# A nanobody at the surface of GlcG

The starting design was a nanobody (VHH) modelled against the Glc operon protein GlcG from Actinomycetes, which it met with both its binding loops (CDRs) and its framework. All structures and binding effects described here were predicted by computation, with no experimental measurement behind them.

Target sequence, possibly a single domain: MHGLGLDGARLIIDAALDAARAAGIRVSCCVVDAAGDEIAGIRMDGAPWFTCGVARSKARTAARMGVDSAVVAGIKADHPELVTLIDGQLPFDVTTLPGGVVIRDGQAVAGAVGVSGAHPDQDVAVARAGVDAWLGR

Starting nanobody: QVQLVESGGGLVQPGGSLRLSCAASGFTFSRYLMNWYRQVPGQGLEWVTSISKGGKTEYADSVKGRFTVSRDNPKSTVSLQMNSLKPEDTGVYYCMALTLGRNGDEHWGQGTQVTVSS

Residues were numbered sequentially along each chain, without an antibody numbering scheme.

The binder's Leu33, Asn35, Met96 and Leu98 gathered around target Phe50. Binder Leu33 and Glu58 lay against target Trp49, and framework Trp47 against target Pro48. From CDR3, Arg102 formed salt bridges with target Asp87 and Asp93, Asn103 hydrogen-bonded to target Lys76, and Glu106 rested on target Pro120, near the like charge of Asp123. In the framework, Leu45 made a backbone hydrogen bond with target Gly24, and Trp108 covered target Ala118, His119 and Pro120.

## The aromatic patch and the acidic pair

The first variant changed binder Asn35 to Lys, Leu98 to Ile and Gly101 to Leu, and was expected to hurt binding severely. Asn35 and Leu98 had both met target Phe50, while Gly101 had grazed target Asp93 and Val94. The variant could not be placed reliably. A charge beside the aromatic ring or added bulk in the loop may have interfered, but neither was tested alone.

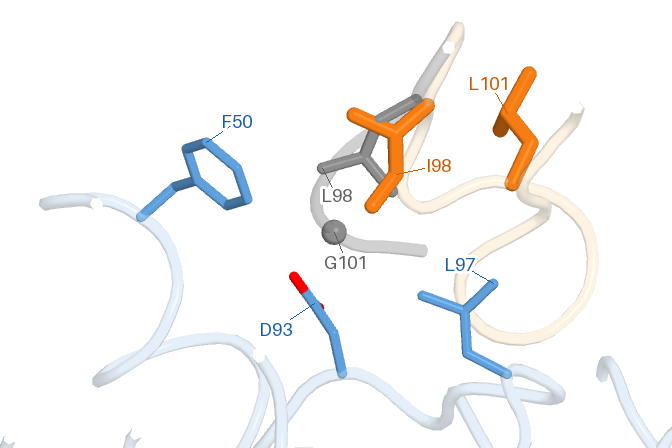
Leu98 to Ile and Gly101 to Leu are overlaid on the earlier pose, with old side chains gray, new ones orange, and target Phe50, Asp93 and Leu97 blue. These views use one predicted model apiece and draw its polar contacts as dashes; a bond that most other predictions lack is treated as absent in the text.

Changing binder Leu33 to Val and Arg102 to Lys was expected to hurt. The shorter valine lost steady contact with target Trp49 and Phe50, although binder Leu100 now reached Trp49. Lysine still lay against both target aspartates but kept a salt bridge only to Asp87, perhaps because it lacks arginine's broad charged group. Either loss could have mattered.

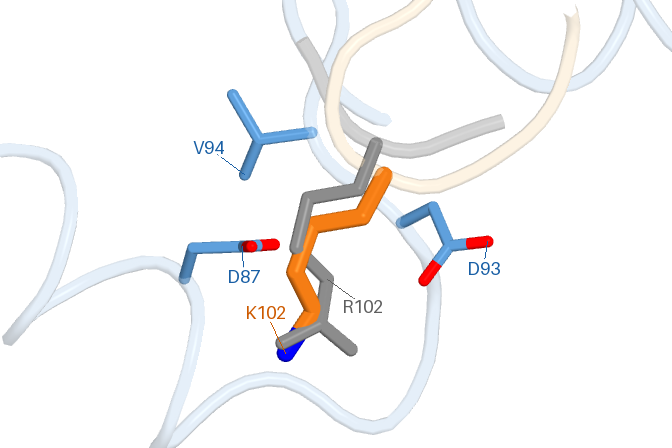
Arg102 to Lys is shown with target Asp87, Asp93 and Val94.

Pairing binder Leu33 to Val with Gly101 to Asn was predicted to hurt greatly. No dependable binding arrangement emerged. Valine may again have fallen short of the target's aromatic rings, and asparagine may have restricted a loop that relied on glycine's flexibility.

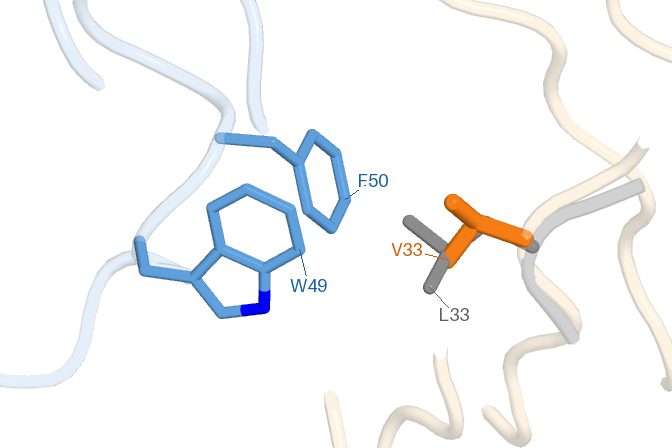
Leu33 to Val is shown beside target Trp49 and Phe50.

Next came binder Ser50 to Arg, Research aside, Arg102 to Lys and Asp105 to Tyr, a combination expected to hurt badly. Ser50 had only brushed target Trp49 and Phe50, as Asp105 had target Leu97. Larger residues might have crowded those spots, but the variant's placement was too uncertain to tell.

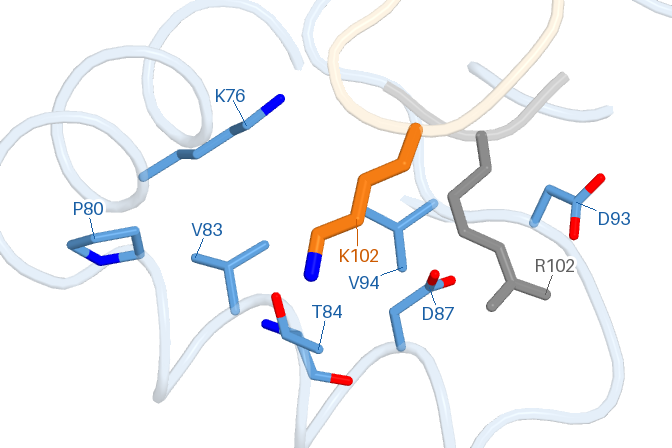
Arg102 to Lys is overlaid on the earlier pose among target Lys76, Pro80, Val83, Thr84, Asp87, Asp93 and Val94.

With binder Arg102 changed to Glu and Asp105 to Pro, predicted binding suffered heavily. This complex was also uncertain. Glutamate would have brought a negative charge to target Asp87 and Asp93, and proline could have distorted CDR3. The starting design remained the current lead.

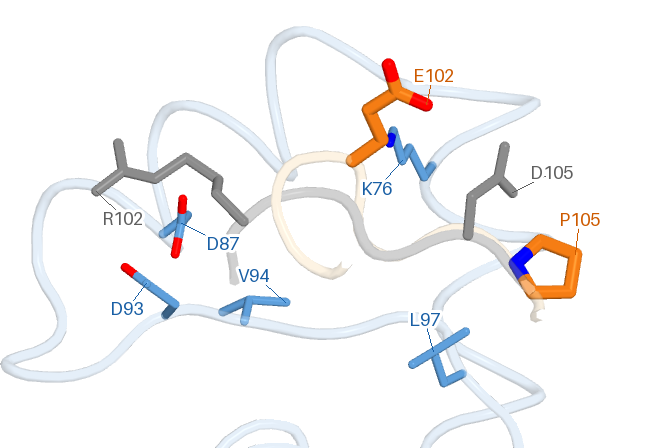
Arg102 to Glu and Asp105 to Pro are overlaid on the earlier pose with target Lys76, Asp87, Asp93, Val94 and Leu97.

## The rim and the surface around target Leu97

A lone substitution, binder Gly54 to Asp, was expected to help. Neither residue at this CDR2 position held a steady contact with the target, so the contacts did not explain the gain. This variant became the current lead.

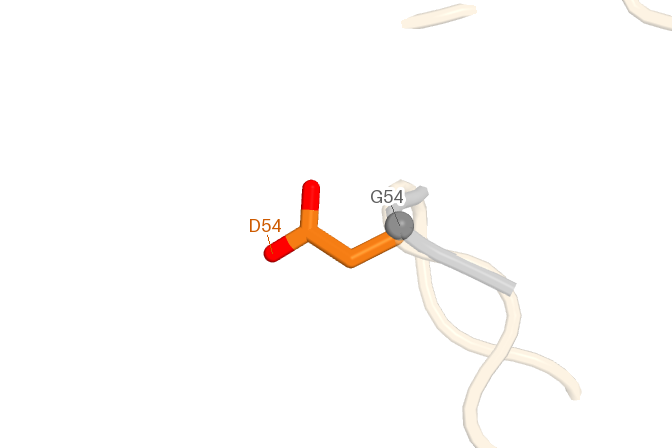
Gly54 to Asp is shown, with no target residue near enough to draw.

On that background, binder Arg31 to Glu, Gly104 to Ala and Asp105 to Ala were together expected to help. Position 104 traded a backbone hydrogen bond to target Thr96 for nonpolar contact with Leu97, and binder Leu100 gained contact with target Val54. Position 31 had no steady contact, and 105 still only skimmed target Leu97. A better hydrophobic fit was plausible, though no substitution could be credited separately. All three were carried forward.

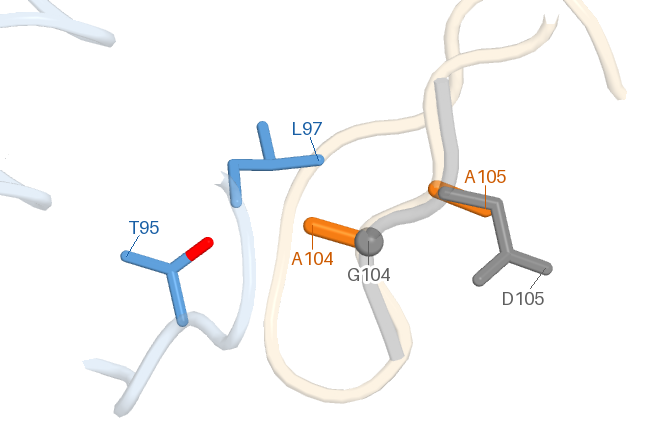
Gly104 to Ala and Asp105 to Ala are shown with target Thr95 and Leu97.

Binder Lys53 to Arg was expected to make little difference. The exchange preserved a positive charge in CDR2, and neither side chain engaged the target consistently. The current lead stood.

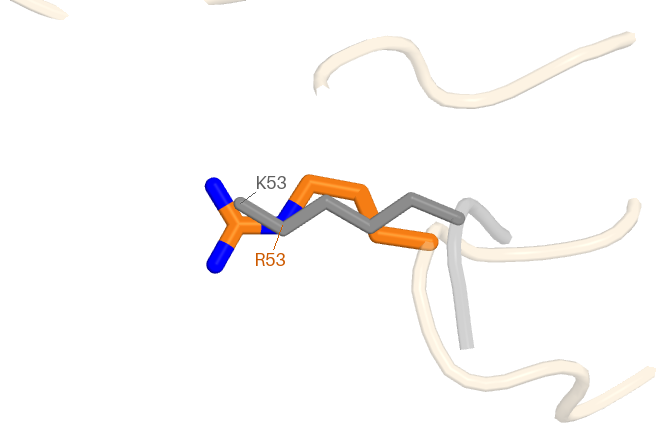
Lys53 to Arg is shown, with no target residue within drawing range.

The variant carrying binder Leu98 to Val and Ala104 to Leu was expected to hurt binding. Valine still met target Phe50, but Leu104 lay against target Val54 and Thr95 in place of Leu97. Elsewhere, binder Tyr37 lost its hydrogen bond to the backbone of target Gly117, and binder Glu58 switched from resting on target Trp49 to hydrogen-bonding with it. These and other changes suggested that the nanobody had shifted to accommodate the new shapes.

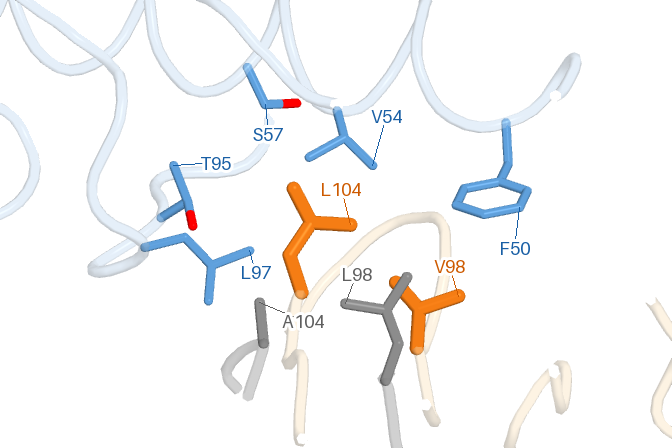
Ala104 to Leu and Leu98 to Val are shown with target Phe50, Val54, Ser57, Thr95 and Leu97.

Combining binder Lys53 to Arg with Thr99 to Arg was expected to help. Neither position made steady target contact before or after, and binder Leu100 lost its contact with target Val54, so the interface offered no clear reason. Since Arg53 alone had changed little, the gain probably came from Arg99 or from the pairing. Both entered the current lead.

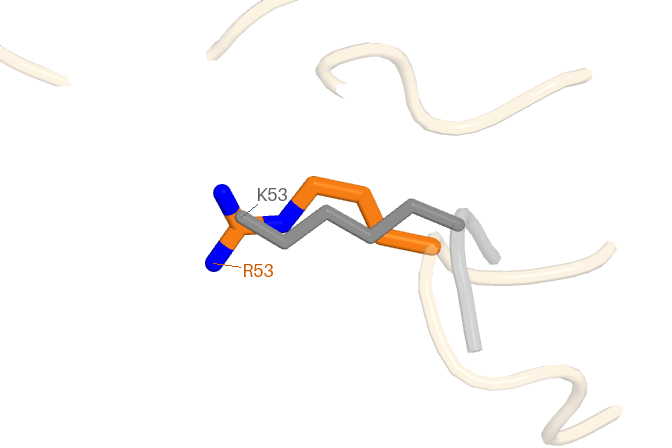
Lys53 to Arg is shown, with no target residue close enough to appear.

## CDR1 and CDR3 across the central face

Substituting binder Leu33 to Thr and Ala105 to Met was expected to hurt substantially. Smaller and more polar than leucine, threonine lost target Phe50 and only grazed Trp49. Methionine, like alanine before it, hardly reached target Leu97. Poorer coverage of the aromatic patch seemed the likelier cause.

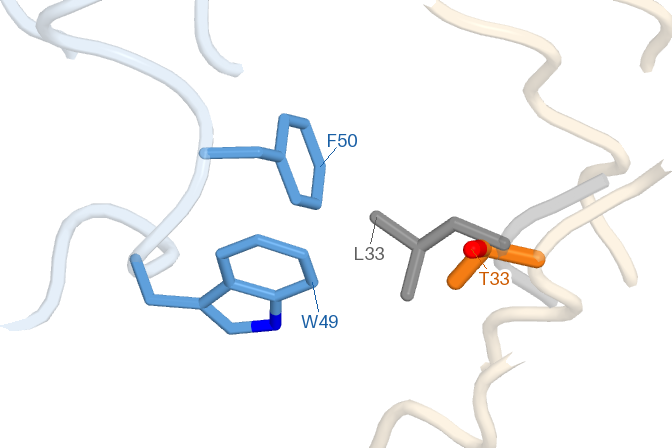
Leu33 to Thr is shown with target Trp49 and Phe50.

For binder Asn35 to Arg with Arg102 to Tyr, the expectation was a large loss of binding. The variant had no trustworthy placement. In the current lead's arrangement, Arg35 would have brought a bulky charge to target Phe50, and neutral Tyr102 could not have kept the salt bridges to target Asp87 and Asp93.

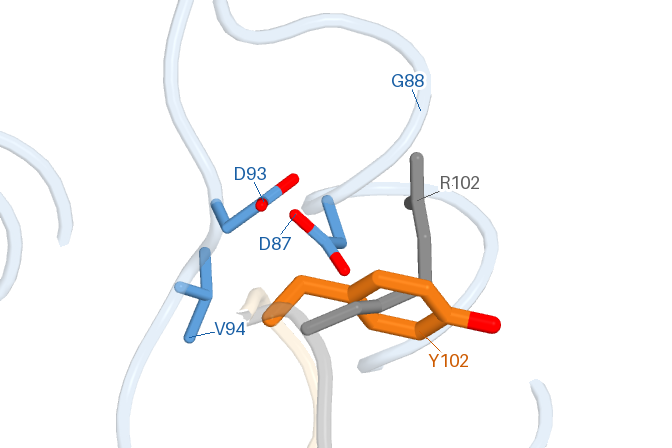
Arg102 to Tyr is overlaid on the earlier pose with target Asp87, Gly88, Asp93 and Val94.

Binder Gly101 to His and Glu106 to Val were expected to hurt sharply. Valine removed the like charge near target Asp123 but left Pro120 for Leu97, while histidine only brushed target Asp93. Binder Trp108 also lost target Pro120, and binder Leu33 lost target Trp49. Any relief of repulsion was apparently outweighed.

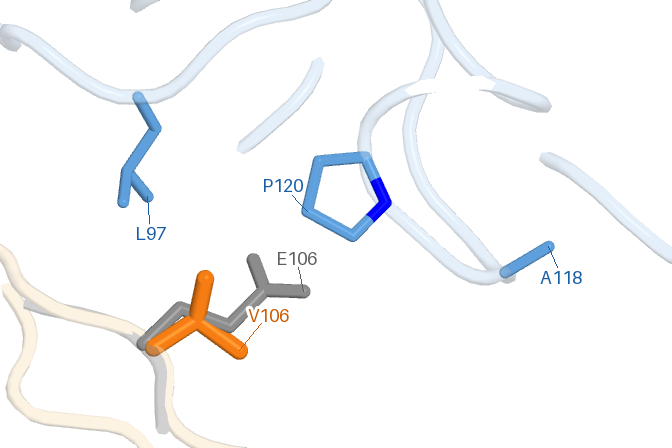
Glu106 to Val is shown with target Leu97, Ala118 and Pro120.

Changing binder Leu33 to Phe and Ala104 to Ser left expected binding about the same. Phenylalanine still covered target Trp49 and Phe50. Serine stayed against target Leu97 and added hydrogen bonds to Thr95 and the Thr96 backbone, while binder Arg102 fitted less closely against target Asp87. New hydrogen bonds replace those made with water, which may be why they brought no net gain. Neither substitution was kept.

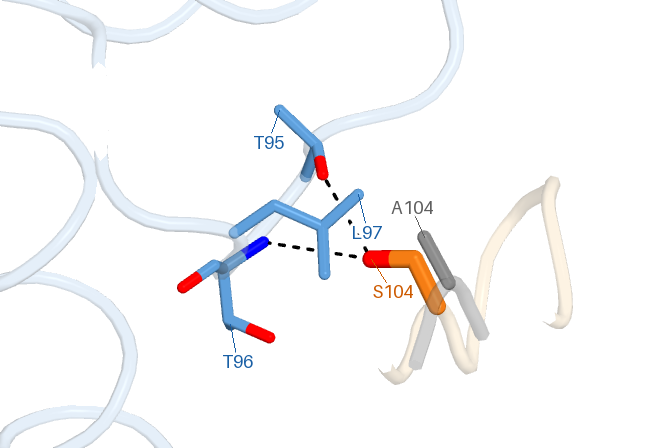
Ala104 to Ser is shown with target Thr95, Thr96 and Leu97.

A variant with binder Leu98 to Tyr and Gly101 to Leu was predicted to hurt binding severely. Tyrosine met target Val54 and Leu97 in place of Phe50, Leu101 made only glancing contact with target Asp93, and binder Arg102 loosened against target Asp87. Extra bulk at either position may have displaced CDR3.

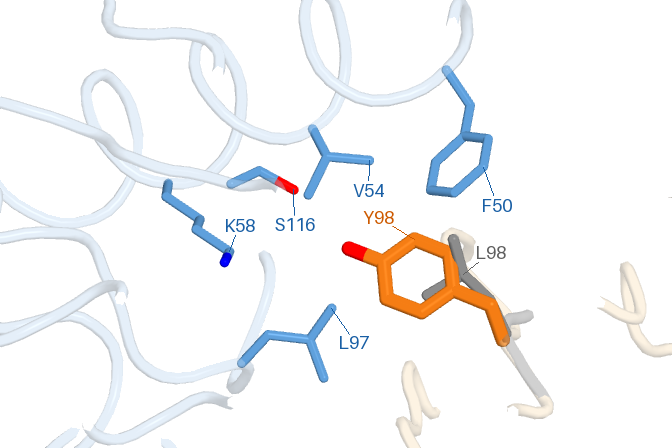
Leu98 to Tyr is shown with target Phe50, Val54, Lys58, Leu97 and Ser116.

Together, binder Glu58 to Asp, Leu98 to Phe and Arg102 to Glu were expected to hurt a great deal. The shorter Asp58 scarcely reached target Trp49, whereas Phe98 kept target Phe50 and added Val54 and Leu97. Glu102 gave up the salt bridges and set a negative charge near target Asp87. That reversal was a likely contributor, although it was not isolated.

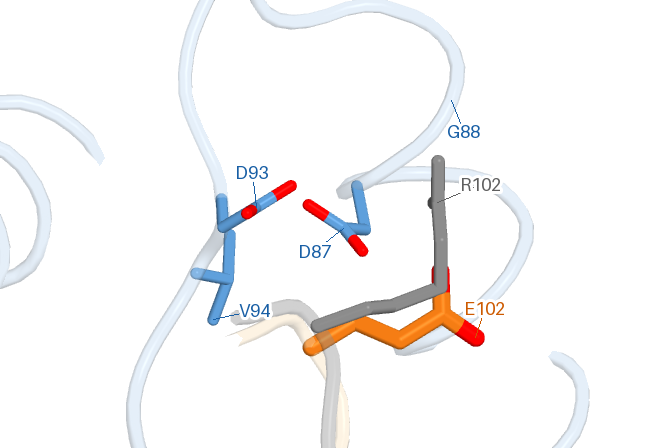
Arg102 to Glu is shown with target Asp87, Gly88, Asp93 and Val94.

## The whole interface

The best design carried binder Arg31 to Glu, Lys53 to Arg, Gly54 to Asp, Thr99 to Arg, Gly104 to Ala and Asp105 to Ala. It was predicted to bind far better than the start, with a confidently modelled interface.

Final nanobody: QVQLVESGGGLVQPGGSLRLSCAASGFTFSEYLMNWYRQVPGQGLEWVTSISRDGKTEYADSVKGRFTVSRDNPKSTVSLQMNSLKPEDTGVYYCMALRLGRNAAEHWGQGTQVTVSS

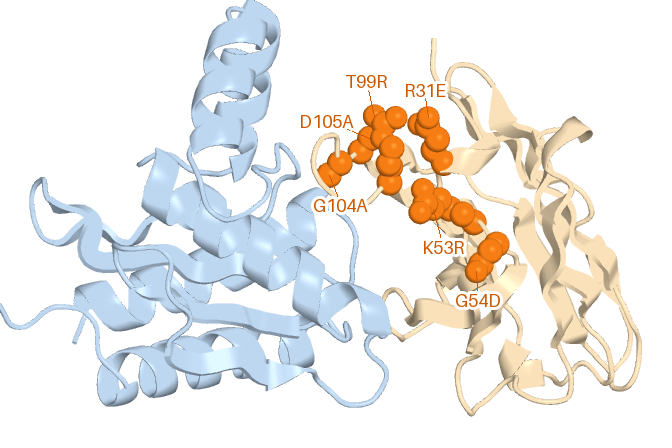
The final complex is shown with the target pale blue, the binder pale orange and the side chains that differ from the start as orange spheres.

The predictions favored keeping target Trp49 and Phe50 covered, with a sizeable hydrophobic residue at binder position 33 (Leu or Phe) alongside Asn35, Glu58, Met96 and Leu98. They favored arginine at binder 102 facing target Asp87 and Asp93, glycine at 101, and a small residue at 104 (Ala or Ser) against target Leu97. The best design also retained binder Asn103 at target Lys76, and binder Glu106 and Trp108 on target Pro120.

Variants fared worse when they shortened binder position 33, put a long positive side chain at 35, or replaced Leu98, Gly101 or Arg102, though these changes always came with others. Overall, the predictions favored preserving the aromatic contacts and salt bridges while adjusting the residues around them.